# Substitutions in a minibinder against an EthD family reductase

The target was an EthD family reductase from Actinomycetes, or possibly one domain of it. The binding site combined a mostly helical stretch, a neighbouring charged loop and the edge of a strand.

Target sequence: MPKIIAMFKFRDDKPYEECREHWKTVHSEVVTRSLPECRRYIQNVGVRVRSKAWEYDGVAELWFDDMDAIRRSFEGSRADELRADELNFADMSSSTWMIVNENEVFPGPGTAGTSA

Starting binder, 85 residues: SGSEEEEKKRLRKEMRRLIREARRIIRKIRESVPGNEYFDKFVEAYEKIMDKLSAEQLRALVRQLRKMLRKARRLARRQAAAQAQ

The two are predicted to dock like this:
Amino acid sequence: MPKIIAMFKFRDDKPYEECREHWKTVHSEVVTRSLPECRRYIQNVGVRVRSKAWEYDGVAELWFDDMDAIRRSFEGSRADELRADELNFADMSSSTWMIVNENEVFPGPGTAGTSA
Amino acid sequence: SGSEEEEKKRLRKEMRRLIREARRIIRKIRESVPGNEYFDKFVEAYEKIMDKLSAEQLRALVRQLRKMLRKARRLARRQAAAQAQ
């Protein structure tokens, strides 16, 4: 099951909390309706650490069944609204992403891994 | 309002200008690394939906295109310096 990992900075011409709230609420709804083939969607924000500036503000993880599902989701017009909404909170000129395959070395907490 | 519509027209014109300039520079680089492909994909996506963007979204996009153009110019200068005889 392939996963997209996308990393980006929030816009630096808007307050951090405004960008974070938009991503958490408005953008979540956009992703949900725009990407019906996305099986799991996780939004990660940097944890504030004293005297440390993270390179990115947000890290998104999106799971799909296969590469064809990714292509159908992003190569057509389905993602148009999502791309437009990203401009409301993210600096996409600094963004980067990759498609990965996971190698689960051991199960994490709070998942079916404890039953396996 | 009409003022907002006039702003959108100006921003779309500026966006097209920035895209043309960036493409010209990137073509001269030719052996540009993976970043070149990402620029083309970025531009293709937003050109396609340019008429659907709000003024706020267009302002954000123009700002980001200017950042990308500065990066492209810096890369072109580095390659020109490396190729100087």

The binder's second and third helices faced target residues R11–K14 and much of F74–W97. Nothing here was made or tested, so all structures and outcomes are computed. Each mutant was compared with the parent sequence, meaning the best design up to that point. Substitutions always refer to the binder.

## Y38H/I49A/E56R

In helix 2, Y38 grazed target W97 and I49 rested against target D80, R83 and A84. In helix 3, E56 formed a salt bridge with target R11. The predicted verdict was a large loss. No reliable pose emerged, leaving the cause uncertain.

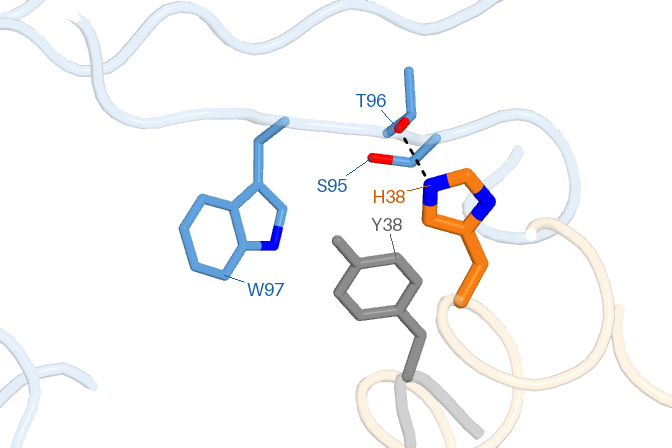
Y38H near target S95, T96 and W97, with the old side chain gray, the new one orange and target residues blue. Dashes in these pictures mark polar contacts in a single prediction; the text follows the consensus of the predictions, so the two can differ.

## F42A/Y46M/K71E

F42 packed against target M92, while its helix 2 neighbour Y46 lay on target R83 and L87 and hydrogen-bonded to the R83 backbone. K71, in helix 3, had no regular partner. Modelling suggested poorer binding. None of the replacements held a contact, so removing two aromatic rings probably cost useful packing.

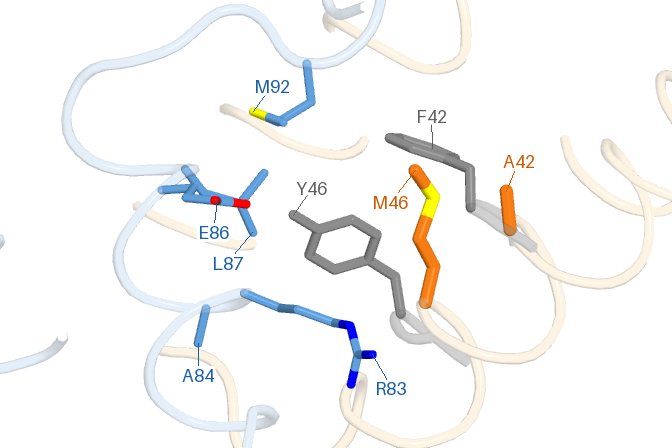
Y46M and F42A with target R83, L87 and M92.

## Y46E/Q64L/K67R

This mutant changed Y46 and two helix 3 residues: Q64, hydrogen-bonded to the target backbone at A90 and M92, and K67, paired with target D12 and D91. Predicted binding declined sharply. R67 kept both salt bridges, but E46 only brushed L87, and L64 offered packing without hydrogen bonds. Those two seemed the likelier causes.

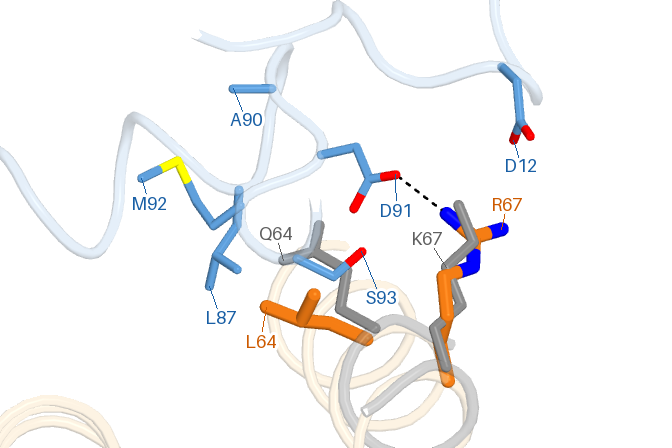
Q64L and K67R with target D12, A90, D91 and M92.

## I49N/Q57T

I49 sat against the target helix, and Q57, in helix 3, contacted target A84, L87 and N88, hydrogen-bonding to A84's backbone and to N88. Binding dropped steeply in the model. The pose was unreliable, though polar asparagine might pack poorly and threonine might lack glutamine's reach.

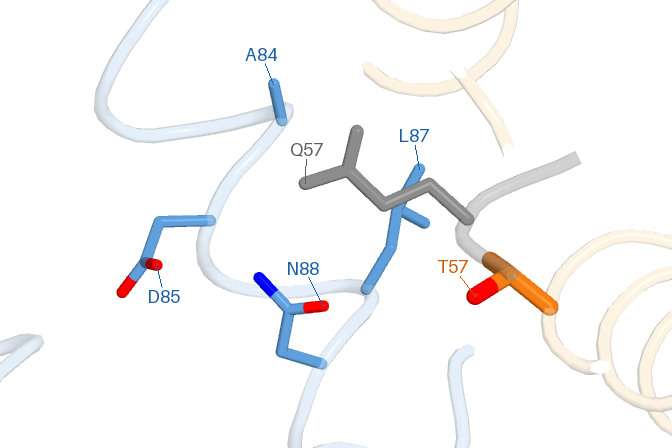
Q57T with target A84, L87 and N88.

## K48T/L53F/M68Q

K48, in helix 2, bonded to target D80 and the G76 backbone. Loop residue L53 touched target A84 and L87, and M68, in helix 3, touched target S93. Computed binding moved far downward. Q68 gained hydrogen bonds to S93, but T48 lost its partners. F53 kept leucine's contacts, yet its bulk may have shifted helix 2, where A45, Y46 and I49 each lost an interaction.

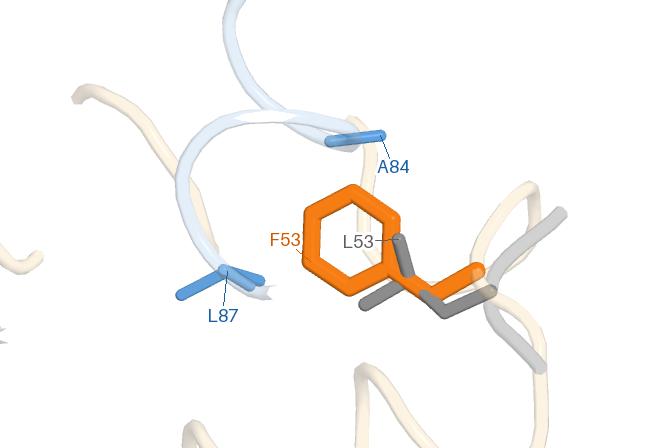
L53F with target A84 and L87.

## I49V/E56R

The I49 packing and the E56 bridge to target R11 were again the sites of change. The predicted verdict was a heavy loss, with no trustworthy pose. Valine's missing carbon could have mattered, as could the charge reversal.

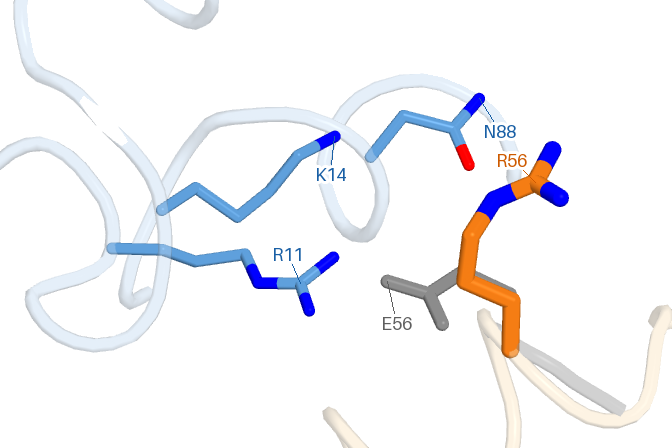
E56R, laid onto the parent's pose, near target R11, K14 and N88.

## E56D/L61A/R63K

Along helix 3, E56 paired with target R11, L61 touched target L87, and R63 paired with target D12. Modelling suggested essentially unchanged binding. D56 bridged both R11 and K14, A61 still reached L87, and K63 kept D12. Preserving these roles apparently sufficed, even though Y46 lost contact with target R83.

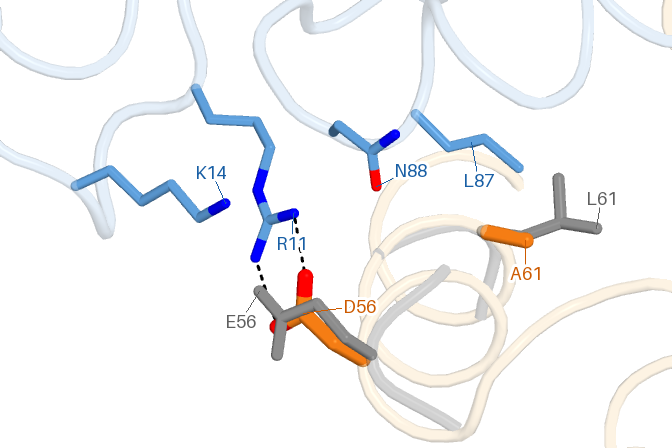
E56D and L61A with target R11, K14 and L87.

## Q64E/K71M

Q64 bonded to the target backbone at A90 and M92, while K71 had no lasting contact. The predicted outcome was a decline. E64 bonded to S93 instead and lay near the like-charged D91, and M71 found no partner. Giving up the original backbone bonds may have contributed.

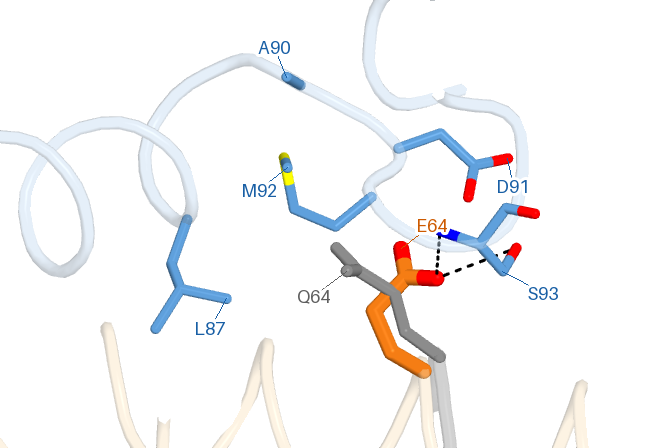
Q64E with target A90, D91, M92 and S93.

## A45L/A60G/K67V

A45, in helix 2, touched target R83. In helix 3, A60 skimmed target R11 and L87, and K67 bridged target D12 and D91. Binding fell a long way in the model. L45 still met R83, but V67 could form neither salt bridge. That loss was a plausible cause, along with glycine's tendency to loosen helices.

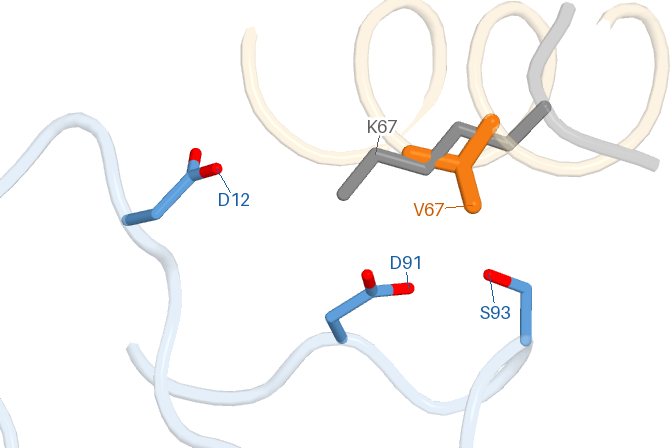
K67V with target D12, D91 and S93.

## A45M/E56R

A45 contacted target R83, and E56 paired with target R11. Computed binding moved neither up nor down. M45 stayed on R83, while R56 gave up the bridge and approached the positive K14. Since E56R was tolerated here, suspicion for the earlier losses that included it shifted toward the I49 substitutions.

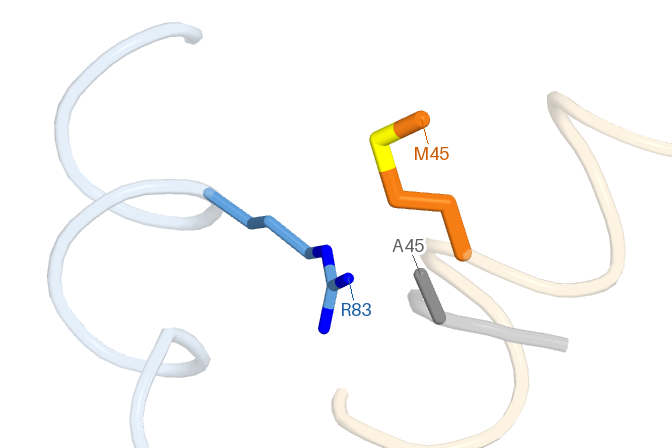
A45M with target R83.

## Q57M/Q64H

Both glutamines made hydrogen bonds, Q57 to target A84 and N88, and Q64 to target A90 and M92. The predicted verdict was a loss. H64 kept its backbone bonds and added a bond to D91, whereas M57 merely packed against A84 and L87. This pointed toward position 57.

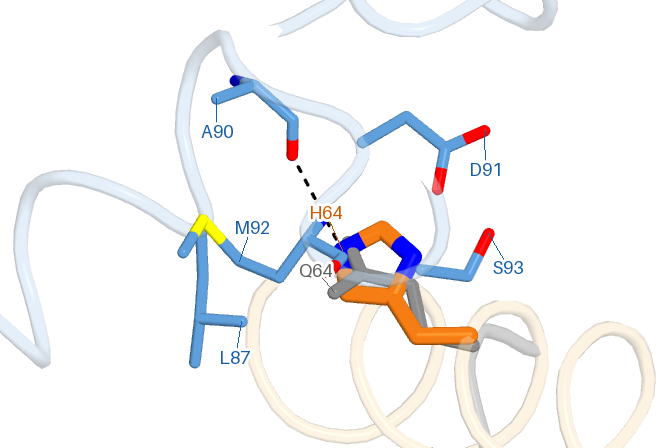
Q64H with target A90, D91 and M92.

## K48H/I49W/E56G

K48 held target G76 and D80, I49 lay across target D80, R83 and A84, and E56 paired with target R11. Modelling suggested much poorer binding. H48 hardly reached D80, G56 had no partner, and W49 contacted D80 and E81 instead. Tryptophan was probably too large for isoleucine's place.

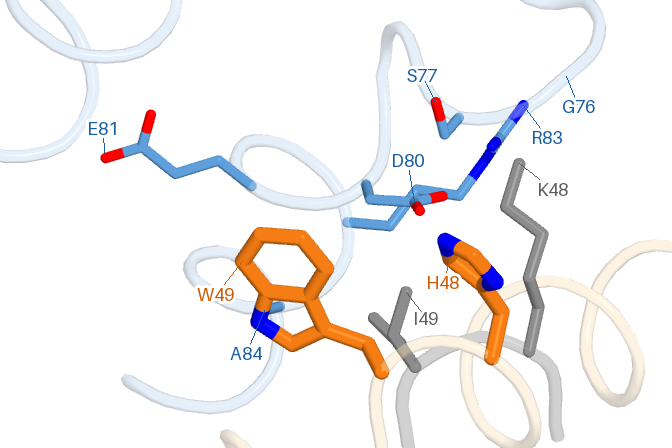
I49W and K48H with target G76, D80, E81, R83 and A84.

## K41Y/A45K/Q64D

K41, in helix 2, had no stable contact, A45 touched target R83, and Q64 bonded to target A90 and M92. Predicted binding improved, and this mutant became the parent sequence.

Y41 hydrogen-bonded to R83, and K45 reached the backbone of target E75 while still lying against R83. D64 packed against D91 and M92 and kept the M92 backbone bond. The added contacts may have outweighed the like charges of K45 near R83 and D64 near D91, but no single substitution could be credited. In this model, K71 also bonded to the target's S93 backbone.

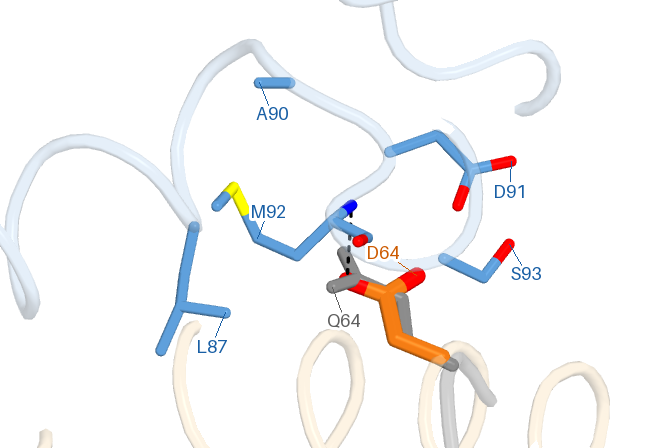
Q64D with target A90, D91 and M92.

## E6A/Y46Q

E6, in helix 1, made no consistent contact, while Y46 still engaged target R83 and L87. Binding dropped in the model against the new parent sequence. A6 stayed off the target and Q46 only grazed those two residues, so the missing ring was the likely cause.

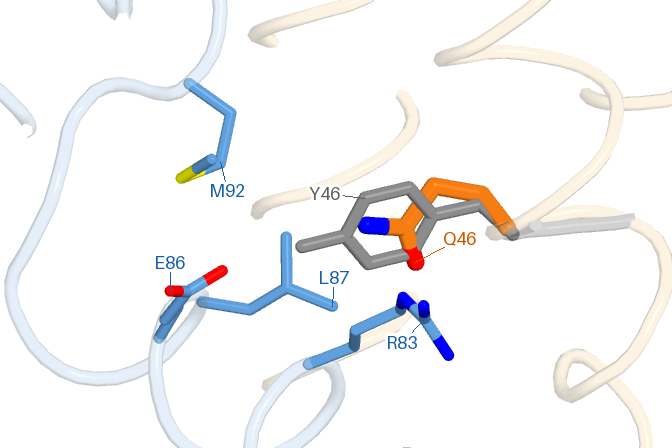
Y46Q with target R83, E86, L87 and M92.

## K52A/E56V/Q57M

K52, in helix 2, brushed target D80, E56 now bridged target R11 and K14, and Q57 bonded to target A84 and N88. Computed binding moved steeply downward. A52 lost contact, V56 made no salt bridges, and M57 made no hydrogen bonds. Removing these polar links together probably cost more than the remaining packing could offset.

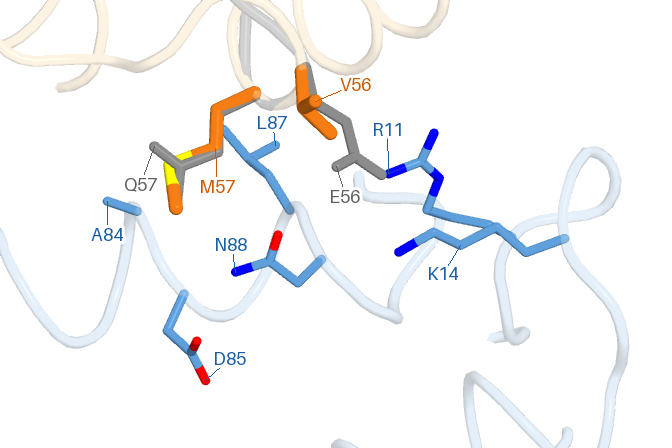
Q57M and E56V with target R11, K14, A84 and N88.

## Y46Q/K71Q

Y46 lay on target R83 and L87, and K71 bonded to the target's S93 backbone. The predicted verdict was a loss. Both glutamines made only glancing contact. Y46Q had now accompanied a decline with two different partners, strengthening the case for tyrosine.

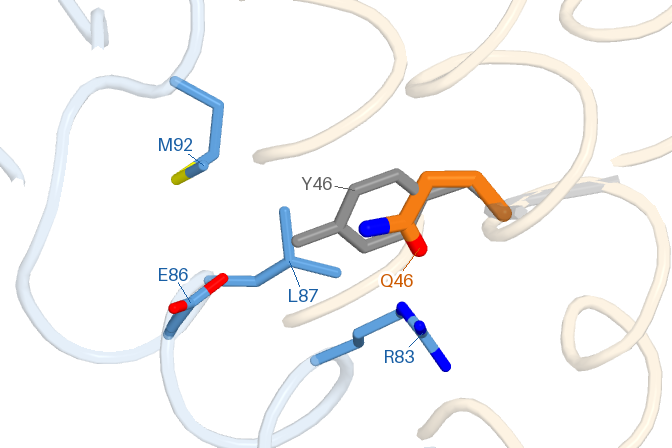
Y46Q beside target R83, L87 and M92.

## F42L/K45G/D64P

F42 packed against target M92, K45 engaged target E75 and R83, and D64 bonded to the target's M92 backbone. Modelling suggested far weaker binding. L42 and G45 scarcely reached the target, and P64 packed without a hydrogen bond. Glycine and proline may also have destabilized their helices.

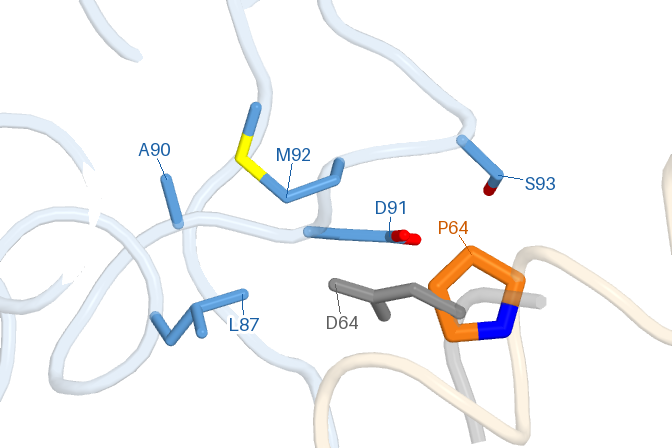
D64P with target D91, M92 and S93.

## D40M/K71Q

D40, in helix 2, had no regular partner, and K71 bonded to the target's S93 backbone. Predicted binding improved, and both substitutions were kept. M40 stayed off the target and Q71 preserved the S93 bond, so the contacts did not explain the gain. The result did suggest that Y46Q had driven the decline in Y46Q/K71Q.

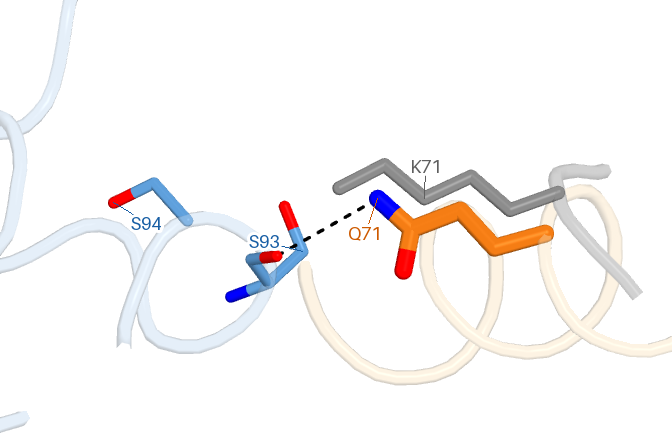
K71Q with target S93 and S94.

## The resulting design

The best design overall carried D40M/K41Y/A45K/Q64D/K71Q. It was predicted to bind better than the starting sequence, with a confidently modelled interface.

Final sequence: SGSEEEEKKRLRKEMRRLIREARRIIRKIRESVPGNEYFMYFVEKYEKIMDKLSAEQLRALVRDLRKMLRQARRLARRQAAAQAQ

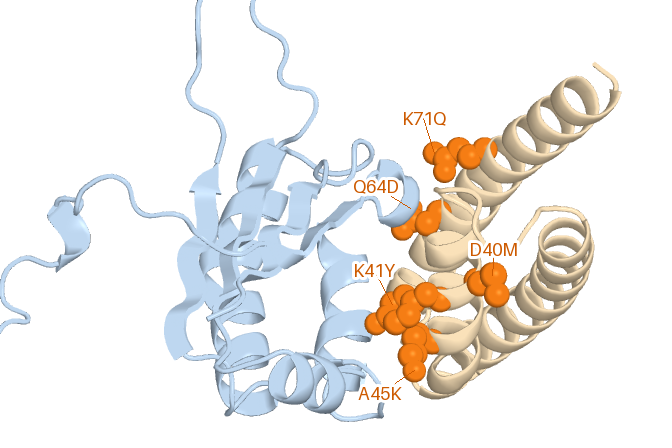
The final complex, with the target pale blue, the binder pale orange and side chains that differ from the start as orange spheres.

## What this target wants

The predictions favored a hydrophobic core of binder residues F42, Y46, I49 and L53, covering target R83, A84, L87 and M92. Tyrosine at 46 had the clearest support, offering both a ring and hydrogen bonding. Position 49 appeared to need isoleucine's shape, since every mutant that changed it fared far worse, although always alongside other substitutions.

Around that core, the models favored polar binder side chains that could reach the target backbone: Q57 to A84, D64 to M92, K45 to E75 and Q71 to S93. Y41 added a bond to target R83. They also favored positive residues at binder positions 63 and 67, facing target D12, D13 and D91. An acid at 56 complemented target R11 and K14, but was not indispensable.

The predictions argued against removing the aromatic rings, resizing I49, making positions 57 or 67 nonpolar, and putting glycine or proline in the contact helices. Nearby like charges were not enough to rule out a design, as the best one retained them at binder positions 45 and 64.